A helical surface that mixes greasy side chains with charged ones poses an awkward problem: a binder has to cover the hydrocarbon without stranding the charges away from water. That was the problem facing a nanobody (VHH) aimed at a DUF3263 domain-containing protein from Rhodococcus. All structures and binding outcomes here were computed, not measured.

Target: MIDDSAIEDMRIIEFARQWLPYGGGTTGDLLVEFGMTPACYIARLDSILAGPTANQLDPNFRDDLRRFVSVRASRPAPTA

Starting nanobody: QVQLQESGGGLVQPGGSLRLSCAASGSILGVPFIGWYRQAPGKQREPVAISFKGMATQYAEPVKGRFTISRDNAQNKVYLQMNSLKPEDTAVYYCWLYKGRRASESWGQGTQVTVSS

Modelled complex:
């Protein structure tokens, strides 16, 4: 079943796919494309990767994306 | 910017079929998101069928088993085959394309589908 939230998740994944080879996208691009802070983006990616959509991703991309997220989700964020 | 033009809408009796066509002004090969939305009177626009790169096509629950999206990459066209149409399928149907970057979305002008006895 599709809804607006599922489509937004897929848009976020496609952004990640396009920018991951270049270090994962810039803060400015995230704000322009999604209105998200980097912390929100990482949290959203982490949530997506914990759900059923992850099973449909290319395994190499999925592993790279999980690695990208785990490094940044563990890092203490500066105060907003 | 890819331009999209829908056709094939019209008036049909319940149980009937229509095929919507969407002509794209440029190549649709490799585009990560192509699909159809609809908007019924007094309702918000909703997704109907979305082809997402590397995943199975996603359908809204009310249309599963009745609607099928397909594409012709050589002609840069997207189709929505609508079977077993019901009055609740009455809406303006929009073709939609999203490349995953800043330019974000392309929408067609819409084509009216009316299912009425």
């Amino acid at each position: 079943m599709i809804d607006d939230s599922a489509i937004e998740d897929m848009r976020i994944i496609e952004f990640a796919r396009q920018w991951l080879p270049y270090g994962g996208g810039t803060t400015g691009d995230l704000l322009v494309e999604f209105g998200m802070t980097p912390a929100c983006y990482i949290a959203r990616l982490d949530s997506i990767l914990a759900g059923p959509t992850a099973n449909q991703l290319d395994p190499n991309f999925r592993d790279d994306l999980r690695r990208f997220v785990s490094v940044r989700a563990s890092r203490p964020a500066p105060t907003a | 910017q890819v331009q999209l033009q829908e056709s094939g809408g019209g008036l049909v009796q319940p149980g009937g079929s229509l095929r919507l066509s969407c002509a794209a002004s440029g190549s649709i090969l490799g585009v990560p998101f192509i699909g159809w939305y609809r908007q019924a009177p007094g309702k918000q626009r909703e997704p109907v069928a979305i082809s997402f790169k590397g995943m199975a096509t996603q359908y809204a629950e009310p249309v599963k088993g009745r609607f099928t999206i397909s594409r012709d990459n050589a002609q840069n066209k997207v189709y929505l085959q609508m079977n077993s149409l019901k009055p609740e399928d009455t809406a303006v149907y929009y073709c939609w394309l999203y490349k995953g970057r800043r330019a974000s979305e392309s929408w067609g002008q819409g084509t009216q589908v009316t299912v009425s006895s």

Numbering runs sequentially along each chain, not by an antibody scheme. Residues are the nanobody's unless labelled as the target's, and "the template" means the best design so far.

## Step 1: F33M, R101H

Here F33M and R101H raised predicted binding, and both entered the template. The starting nanobody had no reliable placement on the target. Now M33 in CDR1 lay against target I7, M10 and R11, while H101 in CDR3 grazed target E33. Flexible methionine plausibly suited that largely aliphatic patch, though neither edit was tested alone.

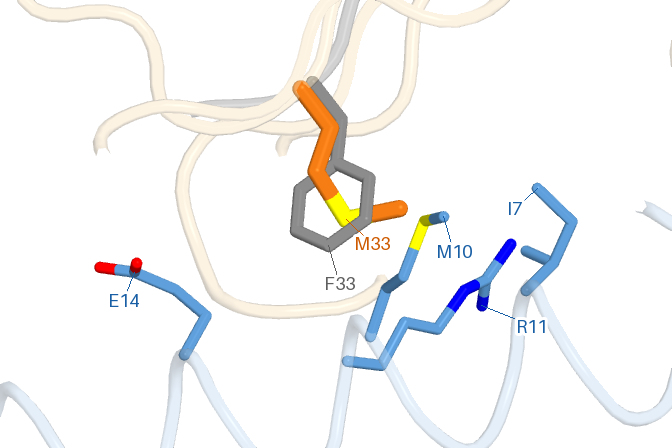
F33M, with the old side chain gray, the new one orange, and target I7, M10, R11 and E14 blue. Each close-up shows one of several predicted models, with close polar atoms joined by dashes; the text goes by what most predictions agree on, which may be fewer bonds.

## Step 2: I50N, Y59W, G100S

Grafting I50N, Y59W and G100S onto the template greatly loosened its predicted grip, so they were dropped. I50 in CDR2 had covered target I2 and I7, whereas Y59 and G100 made only glancing contacts. A polar amide facing two isoleucines may explain why no convincing complex remained.

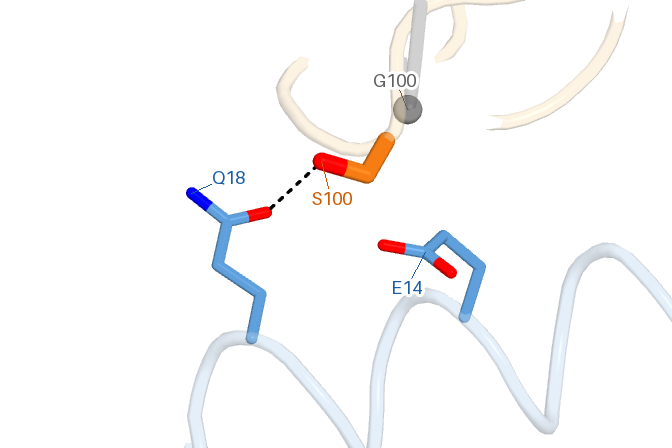
G100S beside target E14 and Q18.

## Step 3: L29A, K53S, G54F, E105D

Binding-wise, the L29A, K53S, G54F and E105D variant was predicted to be much improved, and it became the template. In CDR2, G54 had only skimmed the surface. F54 packed against target M10, I13, E14 and R17 and formed a backbone-to-backbone hydrogen bond with target D58, while A56 gained another with target Q56.

The ring probably helped by covering both hydrophobic side chains and the carbon stems of charged ones, although its share was not isolated. K53S gave up a backbone hydrogen bond to target R17, D105 preserved the salt bridge to target R11, and position 29 stayed out of steady contact.

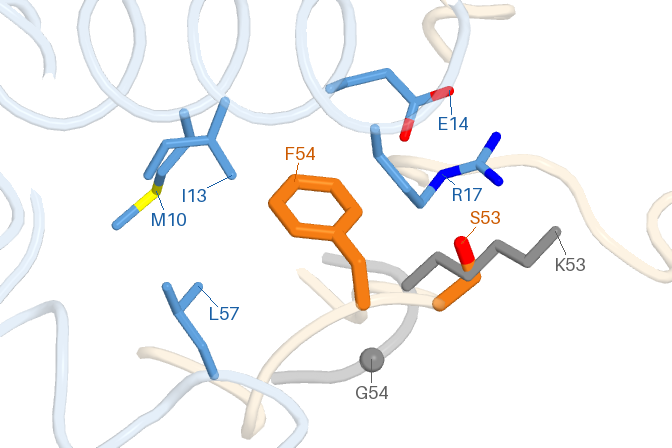
G54F and K53S with target M10, I13, E14, R17 and L57.

## Step 4: F54G, G100Y, D105E

Within the binder, F54G, G100Y and D105E sharply decreased predicted affinity and were rejected. The nanobody no longer docked reliably. Removing the ring sacrificed its packing on the target helix, and tyrosine may have crowded target E14 and Q18, which G100 had just brushed.

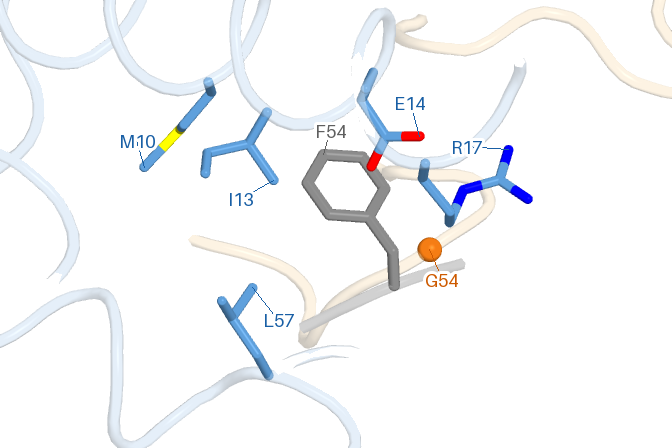
F54G facing target M10, I13, E14, R17 and L57.

## Step 5: P32A, F54I, Y98E, R102H

Together, P32A, F54I, Y98E and R102H strongly destabilized the modelled complex, and the template stood. Besides the F54 ring, they replaced P32 against target E14, Y98 against target R11, and R102 against target V32 and E33. With no dependable structure left, the blame could not be divided.

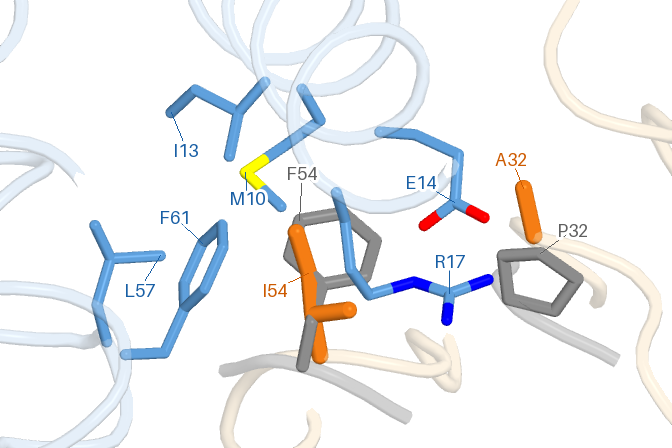
F54I and P32A with target M10, I13, E14, R17, L57 and F61.

## Step 6: F54Y, Y59I, R102E

F54Y, Y59I and R102E were highly unfavorable for predicted binding and were discarded. No clear binding mode survived. Tyrosine's hydroxyl may have fitted poorly where F54 packed, and R102E put a negative charge where arginine had sat beside the acidic target E33.

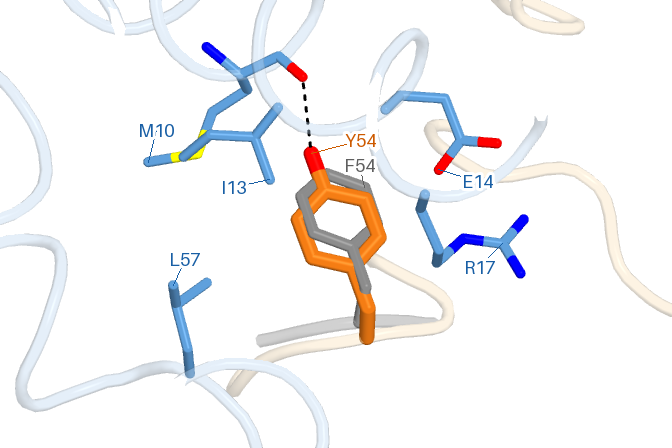
F54Y beside target M10, I13, E14, R17 and L57.

## Step 7: I50D, F52Y, Y98L

Here I50D, F52Y and Y98L lowered predicted binding steeply and were not kept. The old side chains had rested on target I2, M10 and R11 respectively, and the variant could not be placed with confidence. Burying aspartate against isoleucine was one likely cost.

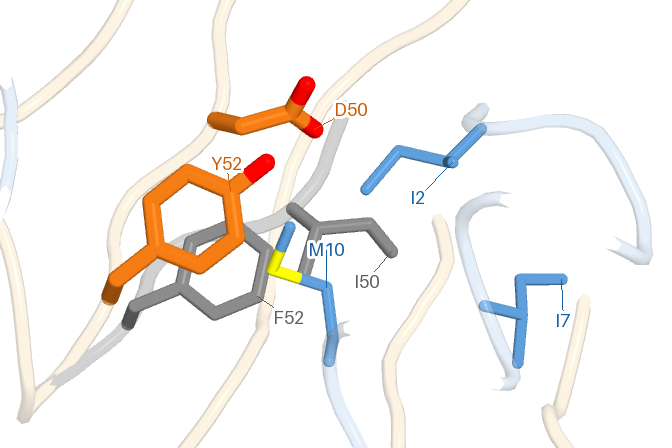
F52Y and I50D near target I2, I7 and M10.

## Step 8: F54Q, Y98R, H101V

Grafting F54Q, Y98R and H101V onto the template badly weakened its modelled grip, so none carried forward. Docking became uncertain. Glutamine offered a polar tip in place of the F54 ring, and arginine at 98 may have repelled target R11. H101 had little contact to lose.

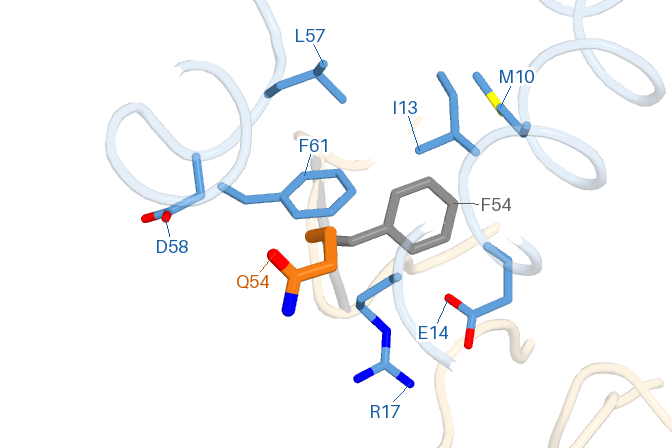
F54Q among target M10, I13, E14, R17, L57, D58 and F61.

## Step 9: W96Y, Y98L, G100H

Predicted binding of the W96Y, Y98L and G100H variant was severely impaired, and it was set aside. In CDR3, Y96 hydrogen-bonded to target R11, L98 packed on target I7 instead of R11, and H100 reached target F15 and E33. Meanwhile, M33 and P47 lost target I7, and R102 lost its backbone hydrogen bond to target E33. The new contacts apparently did not repay those they displaced.

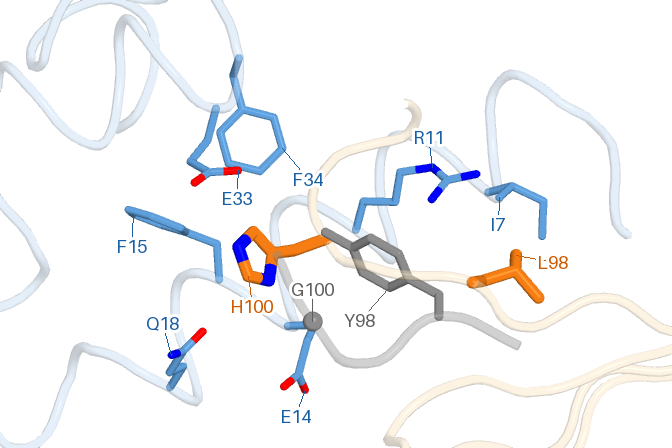
G100H and Y98L with target I7, R11, E14, F15, Q18 and E33.

## Step 10: I50L, A56F, D105L

The I50L, A56F and D105L edits decreased predicted affinity and were dropped. L50 reached target I7 as well as I2, and F56 kept the contacts with target Q56. However, L105 lost the salt bridge to target R11, R102 came close to that same positive charge, and M33 left target I7. Poorer electrostatics was a plausible cause.

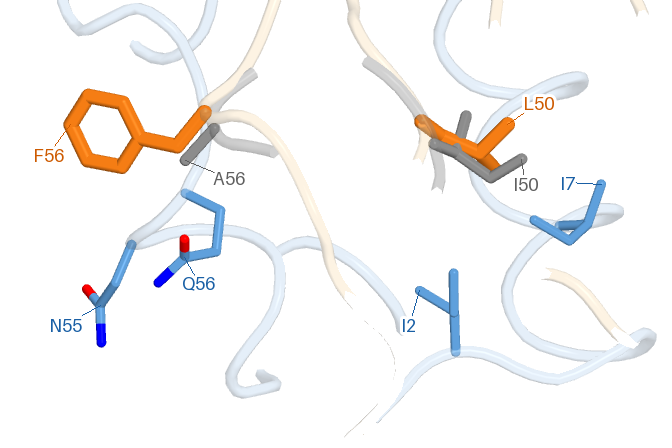
I50L and A56F with target I2, I7, N55 and Q56.

## Step 11: I34V, F54G, H101F, A103G

The outcome of I34V, F54G, H101F and A103G was a less stable modelled complex, so the template stayed. Positions 34, 101 and 103 made little or no contact before or after. G54 merely brushed the target and lacked the backbone bond to target D58. F52 picked up target I13 and E14, seemingly an incomplete substitute for the missing ring.

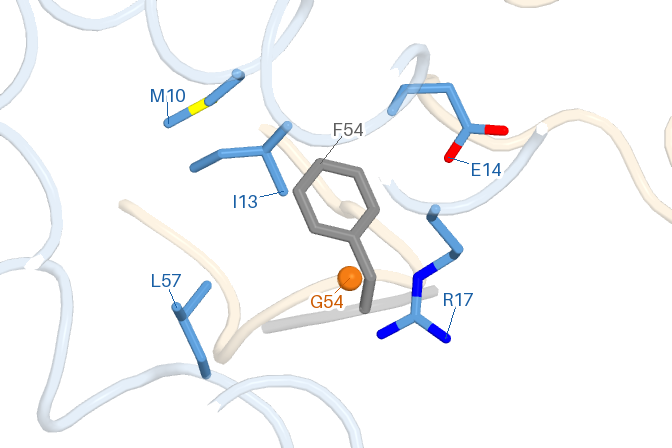
F54G alongside target M10, I13, E14, R17 and L57.

## Step 12: G100L, D105N

G100L and D105N were very unfavorable for computed binding and were rejected. No trustworthy complex emerged. Asparagine removed the charge that had paired with target R11, while leucine added bulk near target E14 and Q18. Either could have been responsible.

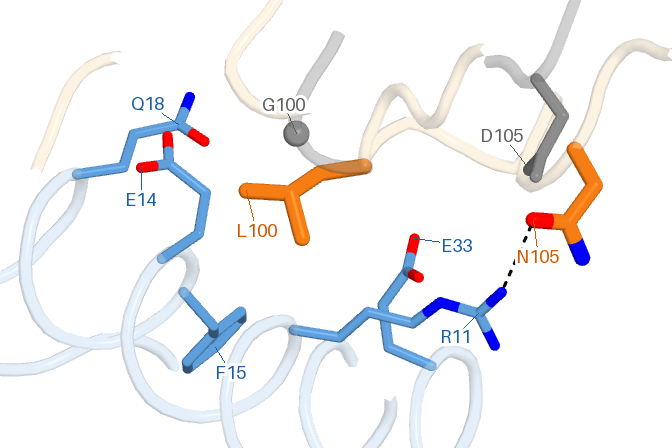
G100L and D105N with target R11, E14, F15, Q18 and E33.

## Step 13: F52N, Y59D, Y98E

Here F52N, Y59D and Y98E greatly lowered predicted binding, and the template was retained. Three aromatics became polar or charged, and the nanobody lost its defined placement. Glutamate might seem a natural partner for target R11, but neither set containing Y98E fared well, hinting that ring packing mattered more there.

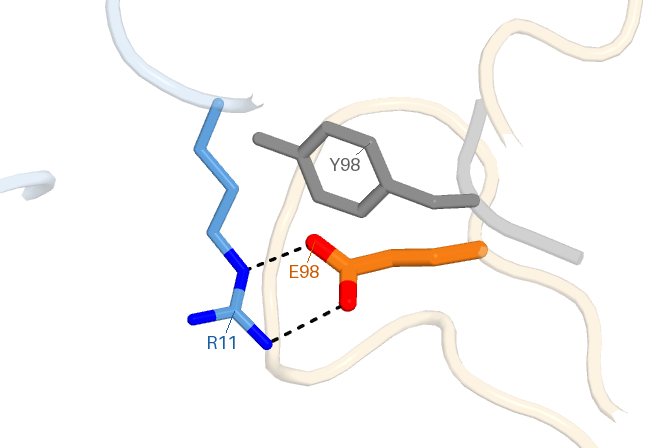
Y98E next to target R11.

## Step 14: I34V, F52P, A56I

Grafting I34V, F52P and A56I onto the template improved its predicted grip, and all three were kept. P52 touched target M10 less than phenylalanine had, I56 retained the packing and backbone bond with target Q56, and V34 made no steady contact.

Elsewhere, I50 gained target I7 and M10, and F54 reached target F61, although M33, P47 and E61 each lost a contact. Proline may have reshaped CDR2 so that its neighbors sat better.

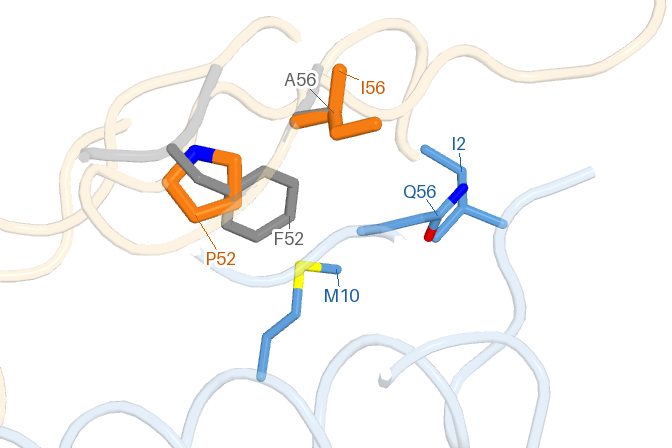
A56I and F52P with target I2, M10 and Q56.

## Step 15: T57I, Y59L, K99L

Binding-wise, the T57I, Y59L and K99L variant was predicted to be improved, and it became the template. The edited residues' own contacts did not explain this: 57 and 99 stayed off the target, and 59 still grazed target I2. The effect may have been indirect, since Y98 gained target E14 and H101 settled onto target F15 and E33, even as I50 left target I7 and R102 left target E33.

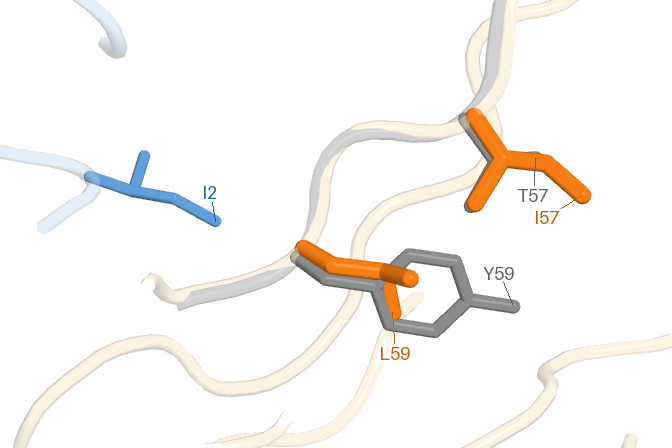
Y59L and T57I shown with target I2.

## Step 16: I50M, L59I, R102W, D105N

Within the binder, I50M, L59I, R102W and D105N cut predicted affinity sharply and were discarded. M50 still found hydrophobic partners in target I2 and I7, and position 59 remained marginal. The likelier damage was the loss of the salt bridges from R102 to target D29 and from D105 to target R11, which neutral side chains could not form.

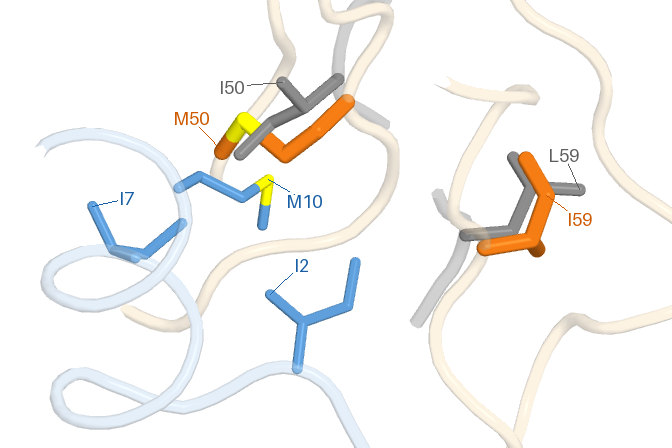
I50M and L59I near target I2, I7 and M10.

## Step 17: M33F, F54Y, I56Y, L59D

Combining M33F, F54Y, I56Y and L59D heavily destabilized the modelled complex, and none was kept. No reliable arrangement remained. M33 and F54 had both packed around target M10, so a rigid ring at one and an extra hydroxyl at the other may have spoiled that fit.

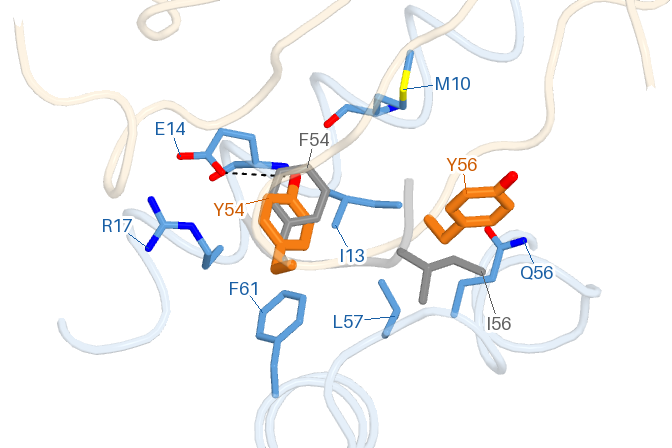
F54Y and I56Y with target M10, I13, E14, R17, Q56, L57 and F61.

## Step 18: L59V, Y98S

L59V and Y98S were unfavorable for predicted binding and were dropped. V59 brushed target I2 as leucine had. S98 hydrogen-bonded to target R11 but gave up tyrosine's packing on target R11 and E14, probably a poor trade. M33, M55 and H101 also lost contacts, and R102 gained a salt bridge to target E8 while approaching the like charge of target R11.

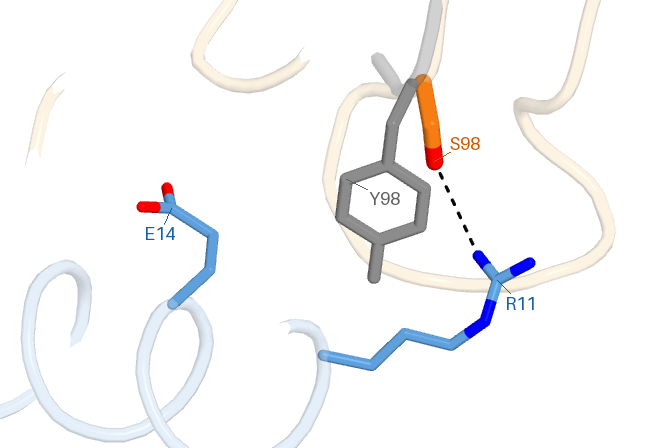
Y98S beside target R11 and E14.

## What this target wants

The best design came from step 15 and combined the edits of steps 1, 3, 14 and 15. It had a confidently modelled interface and far better predicted binding than the start.

Final nanobody: QVQLQESGGGLVQPGGSLRLSCAASGSIAGVPMVGWYRQAPGKQREPVAISPSFMIIQLAEPVKGRFTISRDNAQNKVYLQMNSLKPEDTAVYYCWLYLGHRASDSWGQGTQVTVSS

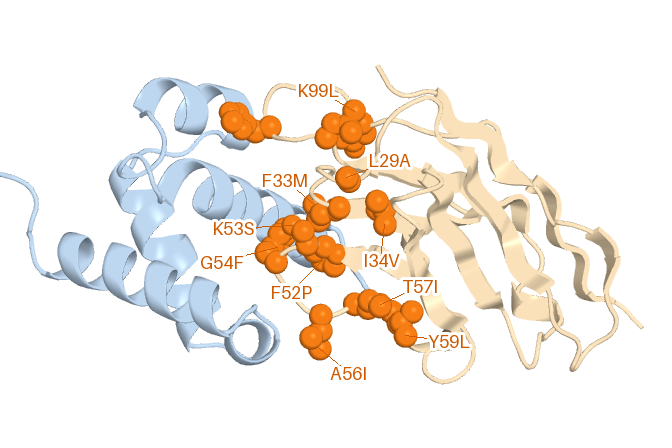
The final complex, with the target pale blue, the binder pale orange, and side chains that differ from the start as orange spheres.

The predictions favored a hydrophobic center around target M10, covered by M33, I50, F54 and M55, with framework P47 on target I2 and I7. Phenylalanine was preferred at 54, since every set replacing it with glycine, isoleucine, tyrosine or glutamine fared worse. Hydrogen bonds edged this patch, from the backbones of 54 and 56 to target D58 and Q56, and from Q58 to target Q56.

On the charged side, they favored P32 against target E14, tyrosine at 98 across target R11 and E14, and H101 against target F15, W19, D29 and E33. An acid at 105 paired with target R11, and arginine at 102 with target D29.

The predictions disfavored sets that made 50 polar, replaced the ring at 54 or 98, enlarged G100, or removed the charge at 102 or 105. Because edits always came in groups, each of these single-position preferences remains an inference.